The target is a Nudix hydrolase domain-containing protein from Pseudomonas.

Target sequence: MDESAREAAHRAASDAEQIAWVDEQDNLLGSLVRADLRERGLIGRGTYIMLFNSAGELCVHRRTLSKAIYPGYWDVAAGGMVQANETYAESAARELEEELGVSGVKLTAHDHFYFEDTGNRLWCSAFSAVWDGPLILQPEEVLEARFIPVEQVMLEIQQKPYCPDSLAALRRYLKAQQSDVAKNT

Starting minibinder: MDIFKGKEGKKNARKLIKELEKAHAELLEAIKDLPIKEVIEAHFEIGEAVEEGMIALNKIIRENE

Backbone model:
Amino acid sequence: MDESAREAAHRAASDAEQIAWVDEQDNLLGSLVRADLRERGLIGRGTYIMLFNSAGELCVHRRTLSKAIYPGYWDVAAGGMVQANETYAESAARELEEELGVSGVKLTAHDHFYFEDTGNRLWCSAFSAVWDGPLILQPEEVLEARFIPVEQVMLEIQQKPYCPDSLAALRRYLKAQQSDVAKNT
Amino acid sequence: MDIFKGKEGKKNARKLIKELEKAHAELLEAIKDLPIKEVIEAHFEIGEAVEEGMIALNKIIRENE
Repeated sequence: MDESAREAAHRAASDAEQIAWVDEQDNLLGSLVRADLRERGLIGRGTYIMLFNSAGELCVHRRTLSKAIYPGYWDVAAGGMVQANETYAESAARELEEELGVSGVKLTAHDHFYFEDTGNRLWCSAFSAVWDGPLILQPEEVLEARFIPVEQVMLEIQQKPYCPDSLAALRRYLKAQQSDVAKNT
Repeated sequence: MDIFKGKEGKKNARKLIKELEKAHAELLEAIKDLPIKEVIEAHFEIGEAVEEGMIALNKIIRENE
């Protein structure tokens, strides 16, 4: 059985990945191995891409059980850790293609914010994109994916475990949409 | 707040993190089958408050290390 060995090798490579290390104001300090950054309680950078189809449905996906954090959780955004030599936008494009097979799309930038839970500190940049083509799922990262209406996502977060960091990105996106409407009055 | 200073502050912040996580999980379980729009929206906003609380409490722990 190669699946277990393949997932273990992918996780080991992910833990050894050189990622951006930043200060509390999101100034780049250098690069560190991903596992060391987490162990030392240091701040990394993350990207979050909310992928919609032209009908306005949001792509939600389920993380593999081998993920270091939130294994098996559902996620409202593709994304990952930013490498020290990448911008947020470059990382977002790379992660979207790697995880969901989506490329050649315009990334619309949204909120930039600090997120923290126990053991994970991140400066985050959120993006959105529109895609009506097929998805090509990375089997080491993504178990399944589907497009559903945002209203259905709101119901699902009550019934299934969803990643809190990407939910933070979605919530900020939705509030900004409401604030833009209120300003026009 | 005096209760969030020094070693006692760190202990209090850790306890509150655990209680906040427990309370949030219990709320999610209690409402998981209630498809009422206003309840769903309030739940999403409660998630925001939990997130902000976690940031503040973890900062207290770091500042008292």

All structures and effects on binding here are computed estimates, not measurements.

## Candidate 1: position 58

For binding to the target, aspartate in place of the binder's Asn58 is predicted to be harmful. Asn58 rests against target Glu116, and the mutant cannot be placed reliably. Aspartate keeps the shape but adds a negative charge, which Glu116 and neighbouring Asp117 probably repel.

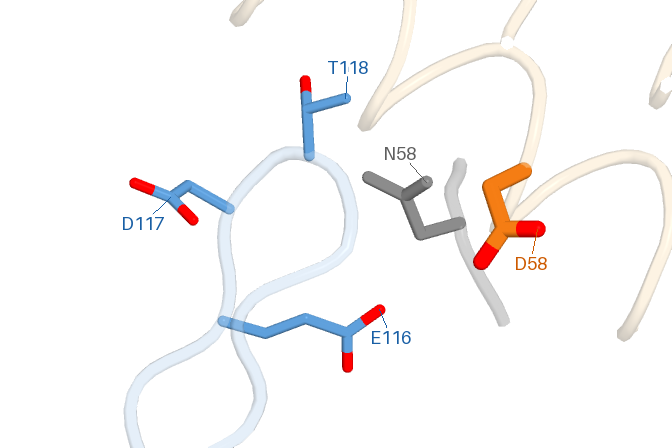
Aspartate (orange) in place of binder Asn58 (gray), with target Glu116, Asp117 and Thr118 (blue). Throughout, dashed lines are the polar contacts of just the one model drawn; the discussion ignores those that don't recur across predictions.

## Candidate 2: positions 45 and 48

The prediction for glutamine in place of Glu45 and lysine in place of Glu48 is impaired binding. Binder Glu45 has no consistent partner, whereas Glu48 forms a salt bridge with target Lys175. Setting lysine against lysine may explain why the candidate finds no settled position, though neither mutation is tested alone.

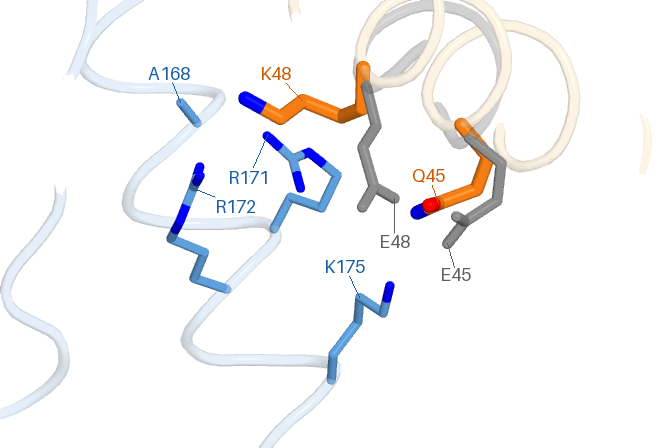
Binder Gln45 and Lys48 overlaid on the earlier pose, with target Arg171, Arg172 and Lys175.

## Candidate 3: position 62

With glutamate in place of Arg62, the modelled association seems to deteriorate. Binder Arg62 pairs with target Glu116 and lies against target Arg121 despite their like charges. Glutamate might suit Arg121, but the complex becomes uncertain, suggesting that the salt bridge to Glu116 matters more.

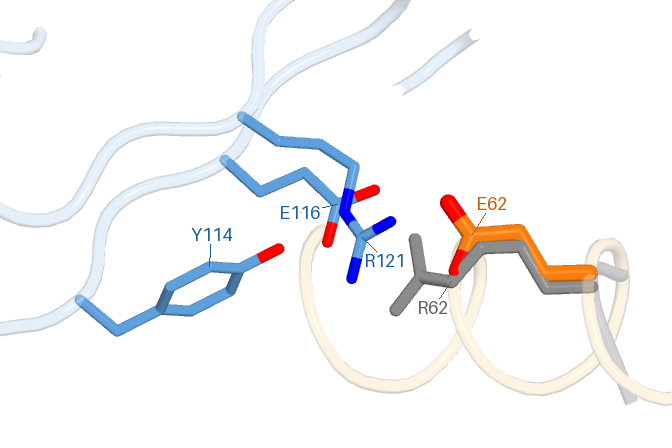
Glutamate in place of binder Arg62, overlaid on the earlier pose, with target Glu116 and Arg121.

## Candidate 4: positions 40 and 44

Methionine in place of Ile40, together with proline in place of Phe44, is expected to harm binding. Binder Ile40 touches target Met154, Leu155 and Gln158, while Phe44 meets target Met154, Ile157, Leu170 and Arg171. No dependable arrangement emerges afterwards. Proline is the likelier cause, since it removes a large hydrophobic side chain and tends to break helices.

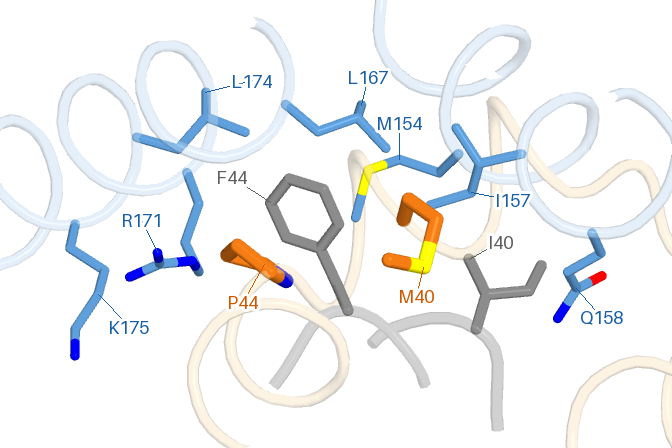
Binder Met40 and Pro44 overlaid on the earlier pose, with target Met154, Ile157 and Arg171.

## Candidate 5: position 62

The computed result for phenylalanine in place of Arg62 is weaker binding. An aromatic ring could lie against target Arg121, but it cannot replace the salt bridge to target Glu116. That loss plausibly leaves the binder's placement in doubt.

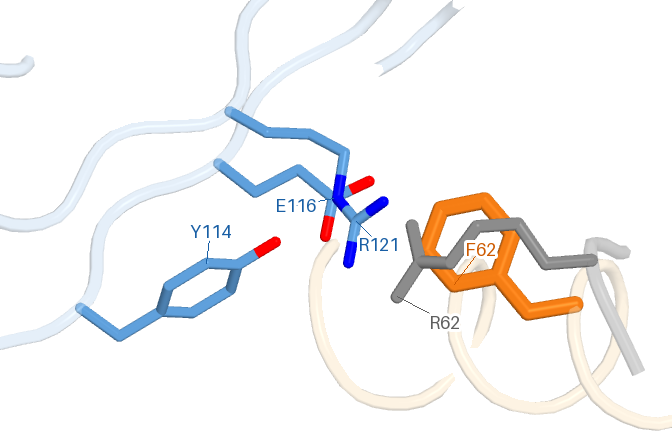
Phenylalanine in place of binder Arg62, overlaid on the earlier pose, with target Tyr114, Glu116 and Arg121.

## Candidate 6: positions 21 and 44

With tyrosine in place of Glu21 and glutamine in place of Phe44, the predicted association worsens. Glu21, in the binder's first helix, only grazes target Thr118, while Phe44 sits among target Met154, Ile157 and Leu170. The candidate has no clear docking position, perhaps because a polar amide suits that hydrophobic patch poorly, although the tyrosine may contribute.

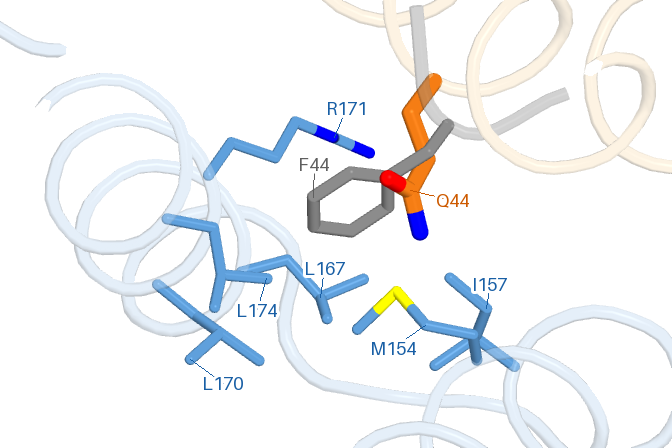
Glutamine in place of binder Phe44, with target Met154, Ile157, Leu170 and Arg171.

## Candidate 7: positions 32 and 34

For modelled binding, tyrosine in place of Lys32 with histidine in place of Leu34 is detrimental. Binder Lys32 makes a backbone hydrogen bond to target Gln159, and Leu34, in the loop between the binder's helices, brushes target Gln158. These light contacts do not explain why the mutant complex is unreliable.

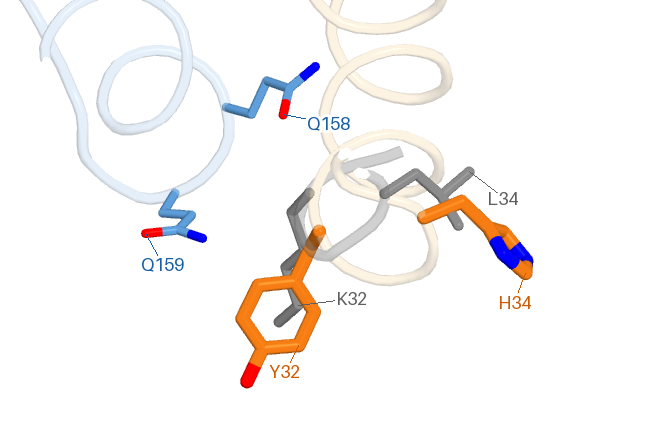
Binder Tyr32 and His34 overlaid on the earlier pose, with target Gln158 and Gln159.

## Candidate 8: positions 58 and 62

The prediction for valine in place of Asn58 and tyrosine in place of Arg62 is poorer binding. Both original residues contact target Glu116, and without them the binder has no convincing placement. Losing the arginine's salt bridge could be enough, as in candidates 3 and 5, so valine's effect is unknown.

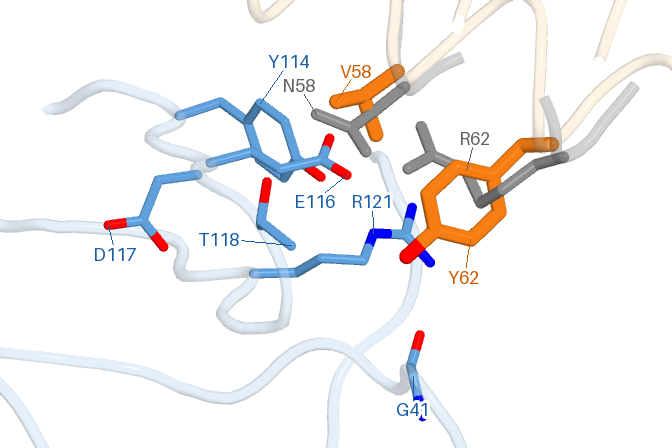
Binder Val58 and Tyr62 overlaid on the earlier pose, with target Glu116, Asp117, Thr118 and Arg121.

## Candidate 9: positions 48 and 51

With tryptophan in place of Glu48 and asparagine in place of Glu51, the computed association seems to weaken. Binder Glu48 pairs with target Lys175, and Glu51 pairs with target Arg171 and Arg172 while touching Phe115. Neutral replacements leave this basic patch without its countercharges, a likely reason that no trustworthy complex results.

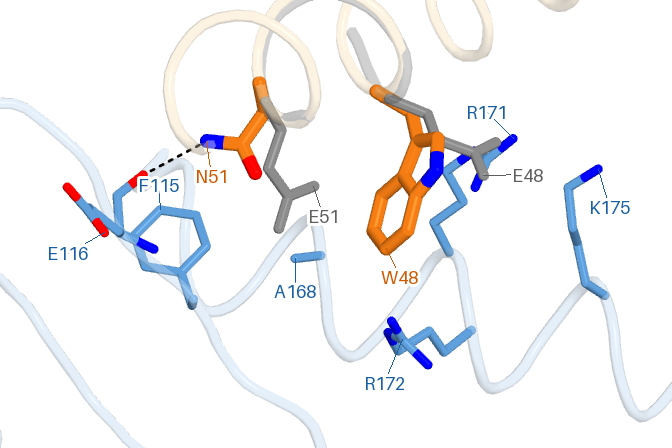
Binder Trp48 and Asn51 replacing glutamates, with target Arg171, Arg172 and Lys175.

## Candidate 10: position 62

Lysine in place of Arg62 is predicted to hurt binding. The positive charge survives, yet the binder's position becomes uncertain. Arginine's longer reach and flat guanidinium group may be needed to engage target Glu116 while lying against target Arg121. The starting sequence remains the best design so far.

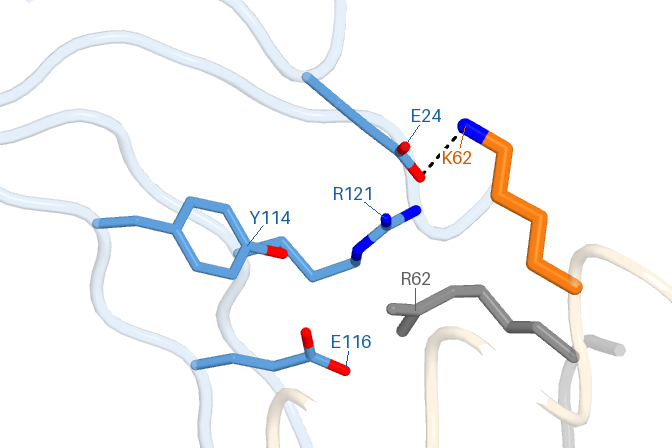
Lysine in place of binder Arg62, with target Glu24, Tyr114, Glu116 and Arg121.

## Candidate 11: positions 39 and 40

The computed result for phenylalanine in place of Val39 and methionine in place of Ile40 is improved binding. Binder Val39 has no lasting contact, whereas Phe39 reaches target Met154, Ile157 and Gln158. Met40 keeps only Met154 among the isoleucine's partners.

Elsewhere, binder Ile36 gains target Met154 and Leu155, binder Phe44 loses target Ile157 and Leu170, and the backbone hydrogen bond of binder Lys32 moves from target Gln159 to Gln158. The new ring probably covers this hydrophobic helix surface better, but neither mutation is isolated. Both carry forward.

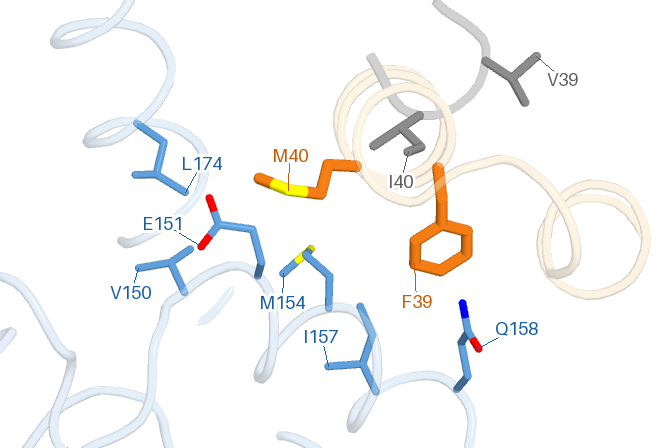
Binder Phe39 and Met40, with the old binder overlaid on the new pose, beside target Met154, Ile157 and Gln158.

## Candidate 12: positions 36 and 58

With glutamate in place of Ile36 and leucine in place of Asn58, the modelled association seems to improve. Binder Leu58 keeps target Glu116 and adds Asp117 and Thr118. Binder residue 36 leaves target Met154 and Leu155 for Glu151, a like-charge contact that hardly explains a gain.

Meanwhile, binder His43 settles against target Met154 and hydrogen-bonds to its backbone, and binder Phe39 exchanges target Ile157 and Gln158 for Leu155. Binder Lys32 loses its backbone bond. The benefit may come from the leucine or from this rearrangement, and both mutations join the best design so far.

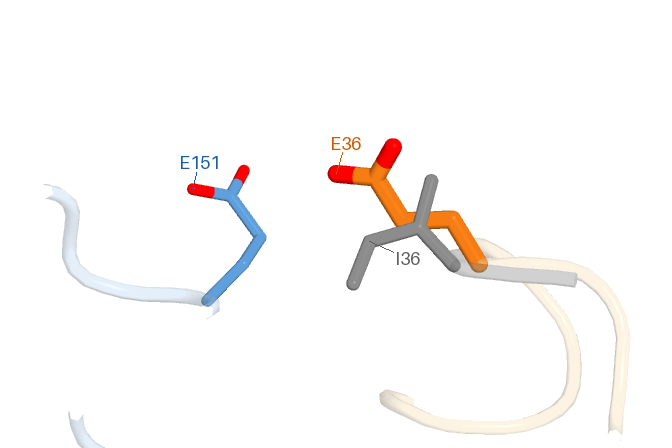
Glutamate in place of binder Ile36, with the old binder overlaid on the new pose, beside target Glu151.

## Candidate 13: positions 40 and 43

For predicted binding, valine in place of Met40 with methionine in place of His43 is unfavorable. Both new residues touch target Met154, and Met43 adds target Ile157, but the histidine's hydrogen bond to the Met154 backbone disappears. Binder Phe44 also loses target Gln178, while the like-charge approach of binder Glu36 to target Glu151 is relieved. The missing hydrogen bond or valine's low helix propensity could outweigh that relief. Neither mutation is kept.

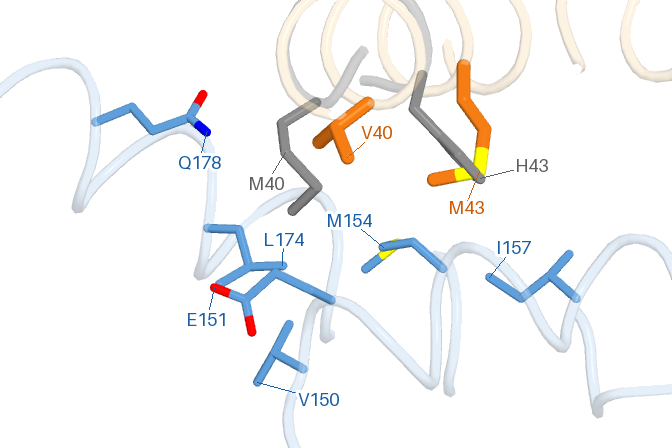
Binder Val40 and Met43 replacing methionine and histidine, with target Glu151, Met154 and Ile157.

## Candidate 14: position 58

The prediction for serine in place of Leu58 is stronger binding. Serine still touches target Glu116 and Asp117, and it hydrogen-bonds to the backbone of target Thr118, a residue that leucine only leans on. Binder Ile55 also regains contact with Glu116. A small, neutral hydroxyl side chain seems well suited to this acidic stretch, and it is retained.

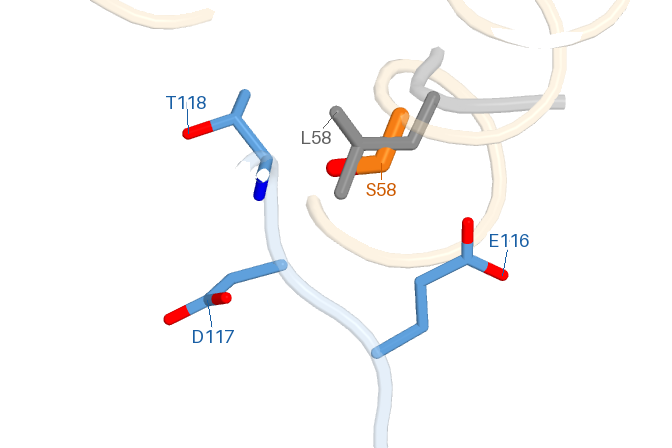
Serine in place of binder Leu58, with target Glu116, Asp117 and Thr118.

## Candidate 15: position 44

With isoleucine in place of Phe44, the computed association appears to strengthen. In the best design so far, Phe44 contacts target Met154, Leu174, Lys175 and Gln178. Isoleucine keeps Leu174 and Lys175, gives up the others and adds target Arg171. Binder Met40 now reaches target Glu151, and binder Glu48 rests against Lys175. A smaller side chain that is still hydrophobic and tolerated in a helix may let its neighbours fit more closely. The mutation is kept.

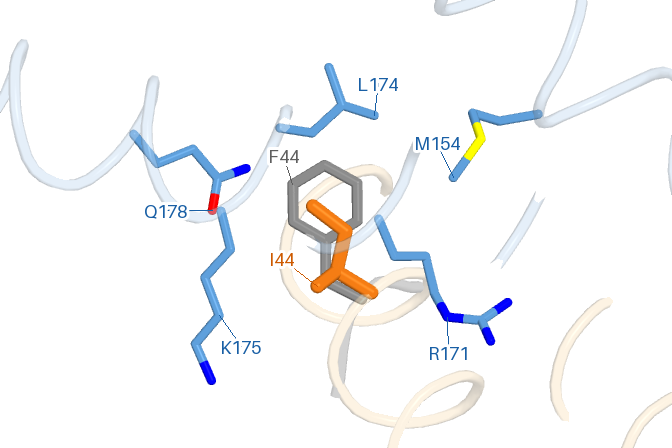
Isoleucine in place of binder Phe44, with target Met154, Arg171, Leu174, Lys175 and Gln178.

## The resulting design

Candidate 15 is the best overall, with a confidently modelled interface and predicted binding far better than that of the starting design. It carries the new residues Glu36, Phe39, Met40, Ile44 and Ser58.

Final sequence: MDIFKGKEGKKNARKLIKELEKAHAELLEAIKDLPEKEFMEAHIEIGEAVEEGMIALSKIIRENE

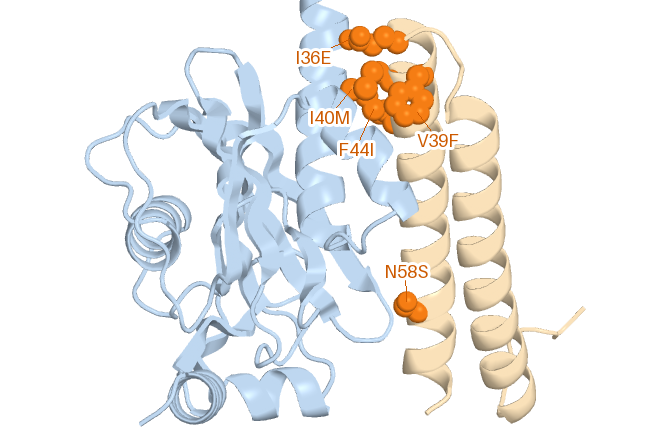
The final complex, with the target pale blue, the binder pale orange and the mutated side chains as orange spheres.

## What the predictions favor

The binder's second helix carries most of the interface, with Leu28 and Glu29 of the first helix meeting target Gln158. The predictions favor hydrophobic cover around target Met154, supplied by binder Phe39 and Met40, with His43 bonding to the target backbone there. At binder position 44, facing target Leu174, isoleucine is preferred to phenylalanine.

Further along, the favored binder has glutamates at 48 and 51 opposite target Lys175, Arg171 and Arg172, a small neutral hydrogen-bonding residue at 58 for target Thr118, and arginine at 62 for target Glu116.

The predictions argue against aspartate at binder position 58 and against replacing Arg62, even with lysine. On the less direct evidence of paired mutations, they also discourage proline or glutamine at 44, removing the acids at 48 and 51, and giving up His43. Binder Glu36 is never tested alone and sits beside a like charge, so it should not be taken as a requirement.